Side-chain swaps in a minibinder against a Kribbella DUF4265 protein

An arginine stood out among the tryptophans and small hydrophobic residues of the binding site on the target, a DUF4265 domain-containing protein from Kribbella. The binder had 69 residues. All structures here were computed, and every change in binding reflects a model's prediction for that variant, with nothing measured.

Target sequence: MSVLVHAEPVRRSAADWIARIALEPFGFDGQWEQVWLRRREGDLAELCCIPLLAYGVALGDVVRLSGDGSTVLGVVERSGRHVFRALLTVERTEEVAEIRAEIEAMCARAGLLLEWTDGRFVGIDIPPDADVSGLAGLVEARRLEWEWSSTLPFEAPRLRRWWRRR

Starting binder: NKDGRNQIPFSFEDLKEFKGLEDEELSYEELHELFASYVAELAKEIGVDPEDVELEFDEEKETFIAYIP

Modelled complex:
Amino acid sequence: MSVLVHAEPVRRSAADWIARIALEPFGFDGQWEQVWLRRREGDLAELCCIPLLAYGVALGDVVRLSGDGSTVLGVVERSGRHVFRALLTVERTEEVAEIRAEIEAMCARAGLLLEWTDGRFVGIDIPPDADVSGLAGLVEARRLEWEWSSTLPFEAPRLRRWWRRR
Amino acid sequence: NKDGRNQIPFSFEDLKEFKGLEDEELSYEELHELFASYVAELAKEIGVDPEDVELEFDEEKETFIAYIP
């Protein structure tokens, strides 16, 4: 896949700009993540979607744009939020749907925002000091493949290998 | 945000890099087709009718701009 598109960014109504994050630094040669942004002063913009492949960036982060506004150069100010990402590896479609419903119910109870892609991959926005006990329990019970992606340095991500095969 | 639409800039350089055509000599018309194709595909993915997307060219920055309603 040459570009990941956020079809339903969690803060679409706040967004007024679309740019791209190059994914080569994260091991995805020739790939991009298209992100939704709200322009700030000058060449700054605030992220309006939950990053799904890029690392070191989270919802609400302030980023610097290239001179033409086409690409994201880096993070200037962190929002304090984190991103938890998970992959559903079960084979049966019925089980995928069951786990998706559990994740969505847990997020709804905890007031957490999420974005899905490819039916099986989810990014969850974690505000500062959010209660993630329900998420921890679900990860264990369902043996999800998972990662924290908003901080650097990060562990070598297992989810990156799955995405590269697509 | 000029009128509630999202803007999608794509400079000539970035568009060529995005398409893997950095070494190609492309005309304005060829670059415009690449951009229009990208915008149409994006519009479909986010549930927007491609005919509702306005395309524009910023000559000073050599950058195409699309406006997504």

In the starting model, the binder's first strand (N6 to S11) ran along target D16 to R20 and reached the target's D68 to S70 loop. Its first helix met target V3, R20 and W32, and its second met target V5, R20, Q34 and W36. Each step was compared with the working design, the best up to that point, and swaps were kept only where noted.

Step 1. Under F18Y, the binder's predicted affinity moved downward. F18, in the first helix, had packed against target V3, R20 and W32. Tyrosine kept V3 and W32 and reached M1 but lost R20, suggesting that the added hydroxyl shifted the ring to a less useful position.

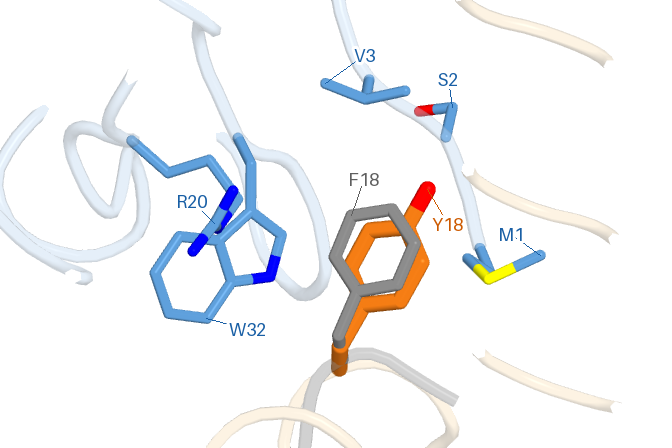
F18Y near target M1, V3, R20 and W32, with the old side chain gray, the new one orange and target residues blue. Dashes in these pictures mark polar contacts in a single prediction; only those that persist from model to model count as bonds in the text.

Step 2. F10E was predicted to leave the binder holding the target far less tightly. F10, on the strand, had rested against target R20, and the variant could not be placed reliably. Although glutamate can pair with arginine, this position may have needed a nonpolar surface against the long side chain.

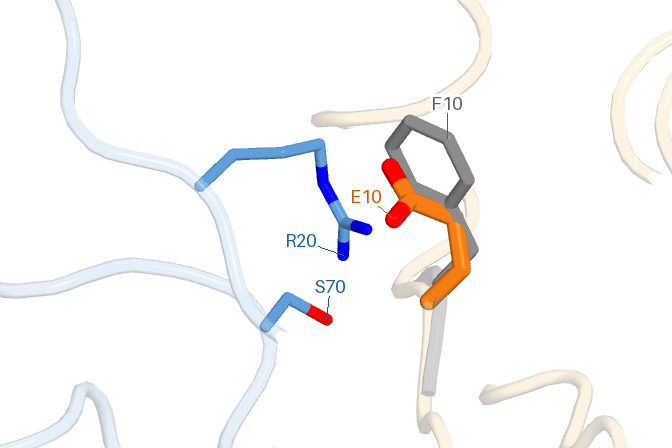
F10E laid onto the earlier pose, beside target R20 and S70.

Step 3. Next to the working design, the L42Q variant was predicted to bind worse. L42, in the second helix, had made a hydrophobic contact with target V5. A polar amide plausibly suited that spot less well, though the variant's position on the target was uncertain.

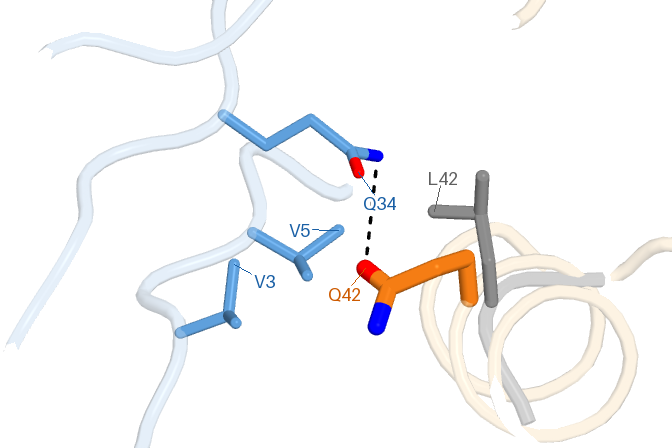
L42Q with target V3, V5 and Q34.

Step 4. With F18I/I46F, binding was expected to be poorer. Isoleucine at 18 kept only target V3, while phenylalanine at 46, in the second helix, added target V5 and I18 to its W36 contact. Binder D14 gained a salt bridge to target R20, but hydrogen bonds from binder S11 to target D68 and binder Y38 to target R20 disappeared. Neither swap could be blamed alone.

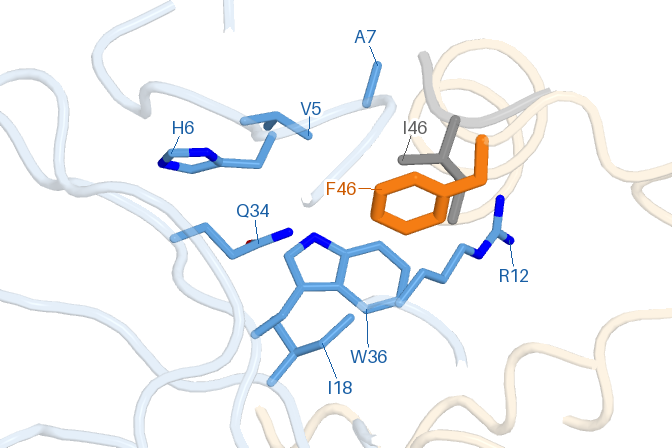
I46F among target V5, I18, Q34 and W36.

Step 5. The P9I/K61Y variant was compared with the working design, and its modelled binding was judged far worse. P9 had nestled against target W17 and G69, its backbone hydrogen-bonding to R20 and S70, whereas loop residue K61 only grazed target G67. No dependable complex emerged. Losing proline's compact, rigid ring seemed the likelier cause, but it was not tested separately.

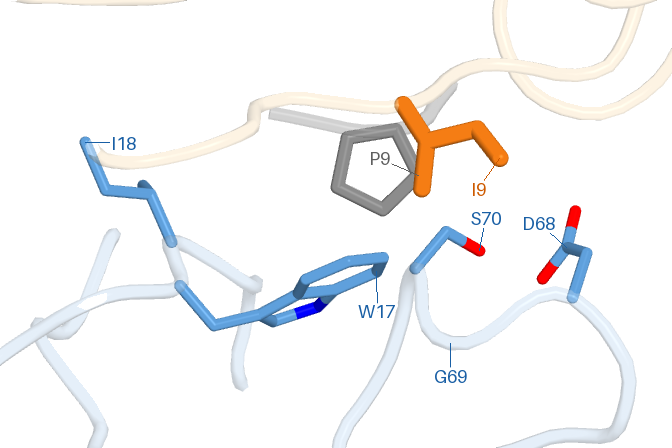
P9I with target W17, G69 and S70.

Step 6. Under S11N/E45L, predicted affinity fell sharply. S11 had hydrogen-bonded to target D68 and, through its backbone, to S70, while E45 in the second helix had leaned on target V5. The variant lacked a clear binding mode. Asparagine may have been too large beside the target loop, though the leucine could also have contributed.

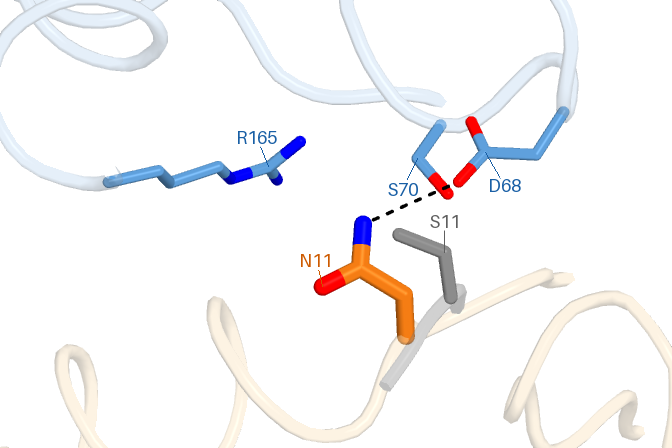
S11N near target D68 and S70.

Step 7. Q7N was expected to leave the binder attached less tightly. Q7 had paired its backbone with target D16 and I18 and packed against W17. Asparagine, one methylene shorter, may have covered the tryptophan less well and is generally less suited to strands, but the model offered no firm placement to check.

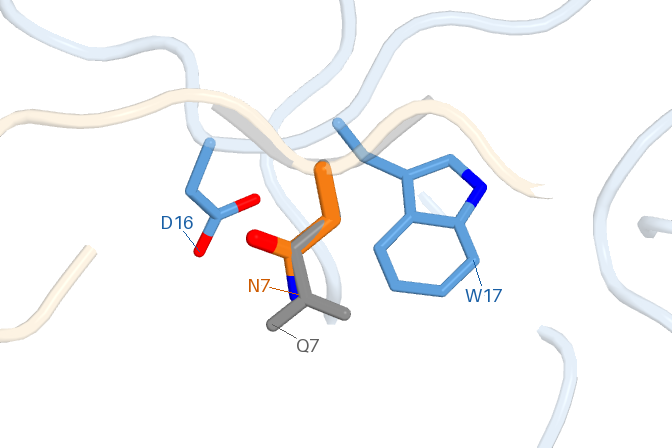
Q7N beside target D16 and W17.

Step 8. Against the working design, F10Y/P69K was predicted to bind far worse. The swaps added a hydroxyl to the ring lying on target R20 and put a positive charge at the binder's last residue, which had brushed target R12. Either polarity at 10 or repulsion from R12 could have mattered, and the complex was too uncertain to tell.

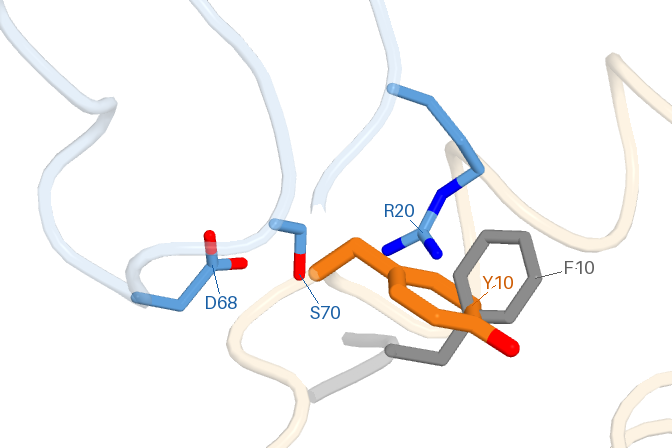
F10Y superimposed on the earlier pose, with target R20, D68 and S70.

Step 9. With K61E, binding was expected to be comparable, and the swap was not kept. Lysine had only skimmed target G67, and glutamate made no lasting contact. Indifference to a charge reversal suggested that this loop position lay outside the main interface.

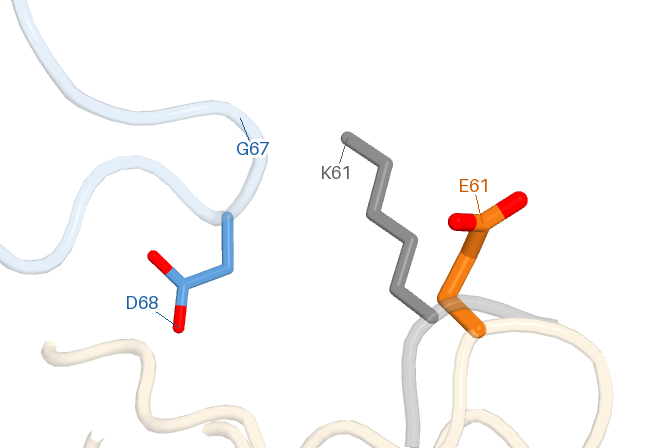
K61E near target G67 and D68.

Step 10. Set against the working design, I8M/F18I/I46D had its computed binding judged far worse. Binder I8 had packed on target I18, binder F18 on target V3, R20 and W32, and binder I46 on target W36. All these nonpolar contacts were altered together, and no reliable arrangement resulted. Aspartate against tryptophan looked an especially poor match, although that remained an inference.

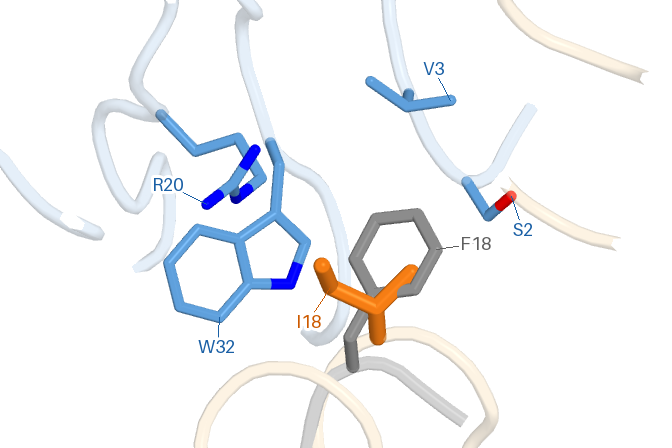
F18I overlaid on the earlier pose, with target V3, R20 and W32.

Step 11. Under F10M, predicted affinity moved upward, and the variant became the working design. Methionine lay against target R20 as phenylalanine had. Neighbouring binder P9 gained a contact with target D68 and lost its backbone hydrogen bond to R20. A flexible nonpolar chain may have fitted the arginine better than a rigid ring, though the contacts did not clearly explain the gain.

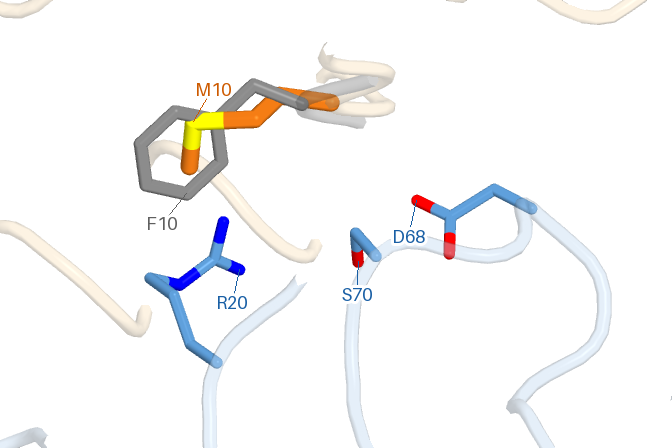
F10M with target R20, D68 and S70.

Step 12. F18L was predicted to leave the binder gripping the target less tightly. Leucine retained target W32 but lost V3 and R20, and binder P9 and S11 lost contacts with target D68. In this background, the smaller side chain apparently filled the patch less completely.

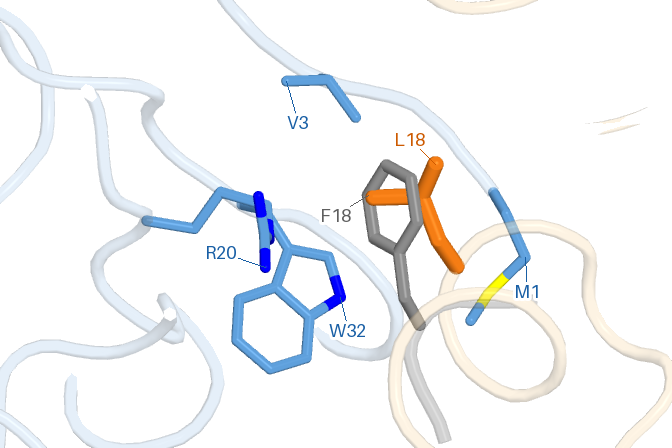
F18L among target M1, V3, R20 and W32.

Step 13. Next to the working design, N6T/I8L was predicted to bind better, and both swaps were carried forward. N6 had hydrogen-bonded to the backbone of target D16 and W17. Threonine bonded to the backbone of A15 instead and packed against D16, W17, I18 and W36, while leucine at 8 preserved the contact with target I18. Binder P9 and S11 lost contacts with target D68. Threonine's preference for strands may have helped, but the credit could not be divided.

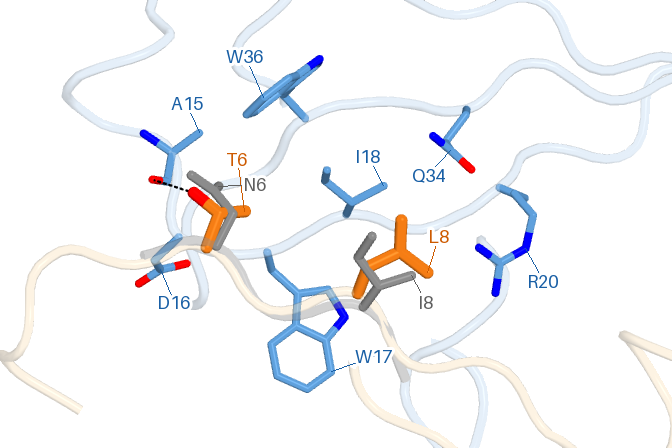
N6T/I8L along target A15, D16, W17, I18 and W36.

Step 14. With R5Q/M10E/Y38I, binding was expected to be far poorer. Loop residue R5 had scarcely met target D16, M10 had covered target R20, and Y38 had hydrogen-bonded to target Q34. The variant had no trustworthy placement. Glutamate at 10 had already fared badly alone in step 2, making it a reasonable suspect.

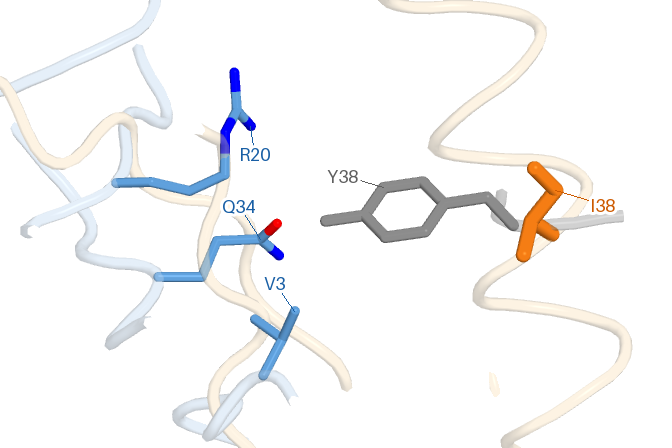
Y38I laid onto the earlier pose, near target V3, R20 and Q34.

Step 15. When F18I/E45W was weighed against the working design, its predicted binding was judged far worse. Isoleucine kept target V3 and W32 but gave up M1 and R20. Tryptophan at 45 still touched target V5, adding a hydrogen bond to its backbone and a contact with A7. Those additions did not ensure a better result, and either branching at 18 or bulk at 45 may have been costly.

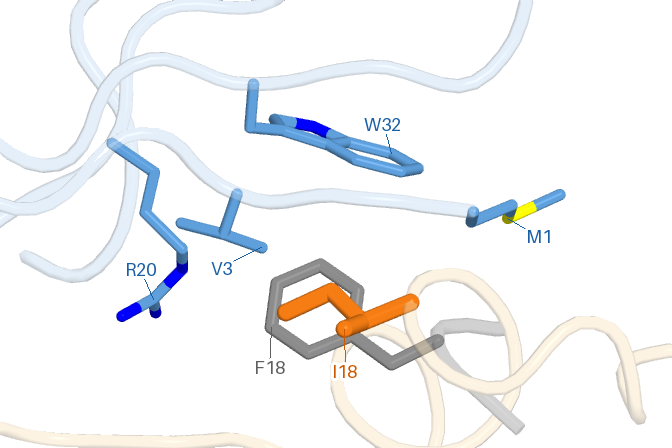
F18I with target M1, V3, R20 and W32.

Step 16. Under F18L/E45Q, computed affinity rose, and the pair joined the working design. Leucine again kept only target W32, and glutamine touched target V5 as glutamate had, so the contacts did not explain the gain. Since F18L alone had lost ground in step 12, removing the charge at 45 may have helped, but the intervening N6T/I8L swaps could also have changed how leucine fitted.

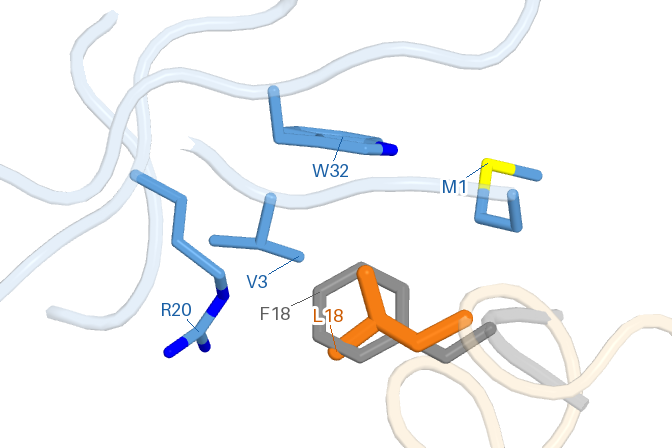
F18L beside target M1, V3, R20 and W32.

Step 17. R5N/L18E was predicted to leave the binder bound less tightly. Position 5 stayed at the fringe of target D16, while glutamate at 18 left target W32 for M1. Binder N1 lost target D16, and binder M10 lost target R20. Replacing a nonpolar contact on the tryptophan with a charge was the more plausible cause.

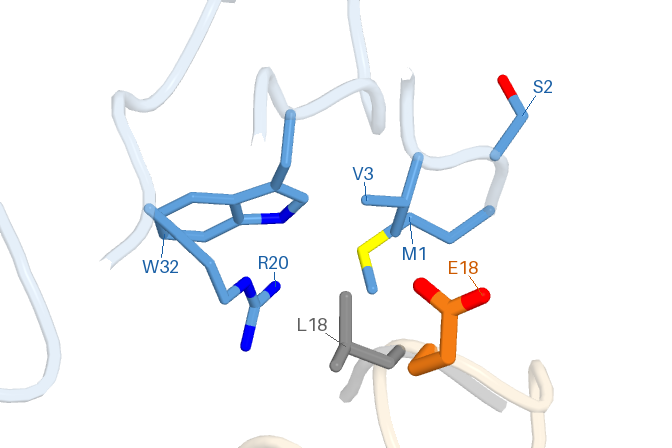
L18E with target M1, V3, R20 and W32.

Step 18. Compared with the working design, D14S/Y38F/E51D was predicted to bind better, and all three swaps were kept. D14, in the first helix, had formed a salt bridge with target R20 but sat close to the like-charged D68. Serine hydrogen-bonded to D68, kept a bond to S70 and bonded to R20 through its backbone. Phenylalanine at 38 traded a hydrogen bond to target Q34 for packing on M1, and loop position 51 stayed clear of the target. Binder S11 regained hydrogen bonds to target D68 and binder P9 met target G69, while binder N1 and M10 lost their contacts. Relief of charge repulsion was a plausible explanation, though no variant isolated it.

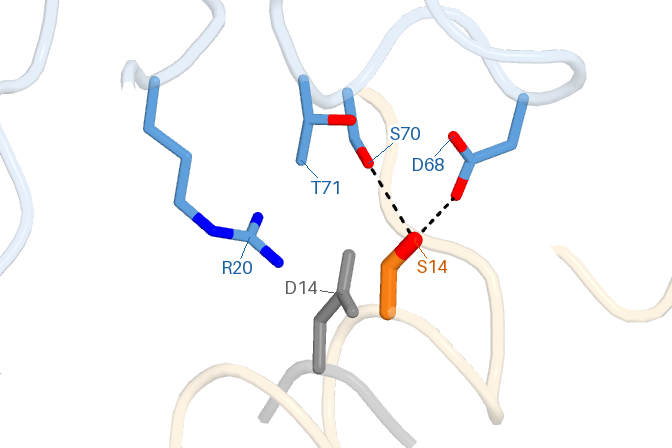
D14S with target R20, D68 and S70.

Step 19. With P9R/S14H/F38V, binding was expected to be far poorer. Arginine at 9 kept target W17 but no longer packed on G69 and S70. Histidine at 14 gave up the hydrogen bonds to target D68 and S70, lying instead against R20, W32 and T71, and valine at 38 lost steady contact with the target. Binder S11, E17 and L42 also lost contacts. Larger side chains at 9 and 14 may have crowded the target loop.

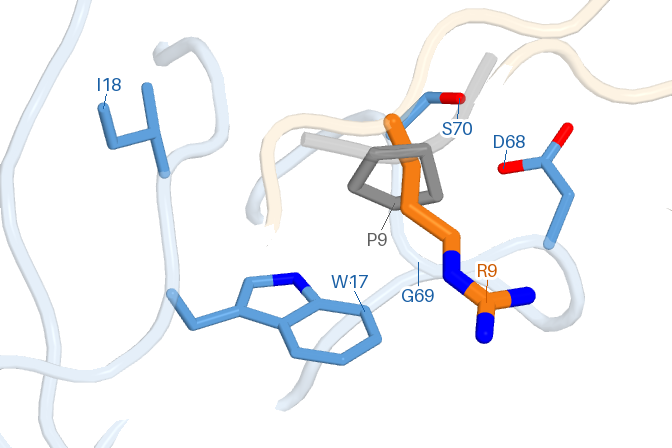
P9R near target W17, D68, G69 and S70.

The best design overall came from step 18 and carried N6T/I8L/F10M/D14S/F18L/Y38F/E45Q/E51D. It was predicted to bind far better than the start, with a confidently modelled interface.

Final binder: NKDGRTQLPMSFESLKELKGLEDEELSYEELHELFASFVAELAKQIGVDPDDVELEFDEEKETFIAYIP

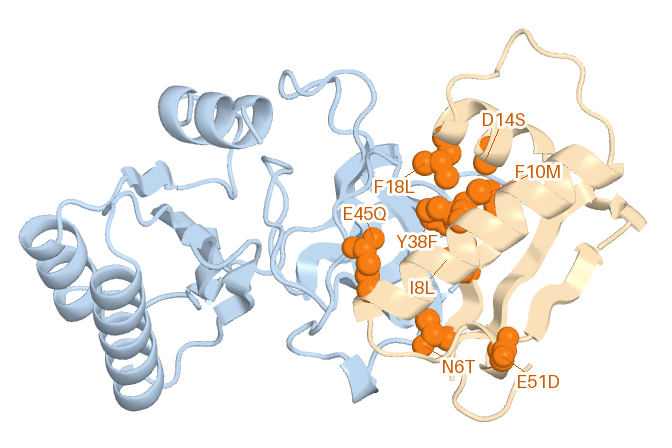
The final complex, with the target pale blue, the binder pale orange and side chains that differ from the start as orange spheres.

The predictions favored a binder strand paired with target D16 to I18: threonine at 6, glutamine at 7 and proline at 9 against target W17, and leucine at 8 against target I18. Methionine was preferred at 10, although it made no steady contact in the final model. Small hydroxyl side chains at 11 and 14 suited the target's D68 to S70 loop, while binder E17 supplied the salt bridge to target R20. On the helices, the predictions favored nonpolar residues at 18 (on target R20 and W32), 38 (on M1), 42 (on Q34) and 46 (on W36), with glutamine at 45 beside target V5. Several of these preferences rested on combined swaps.

The predictions argued against glutamate at 10, asparagine at 7, glutamine at 42 and tyrosine at 18. Less directly, they disfavored isoleucine at 18, charge at 18 or 46, an acidic side chain crowding target D68, and added bulk at 9, 11 or 14.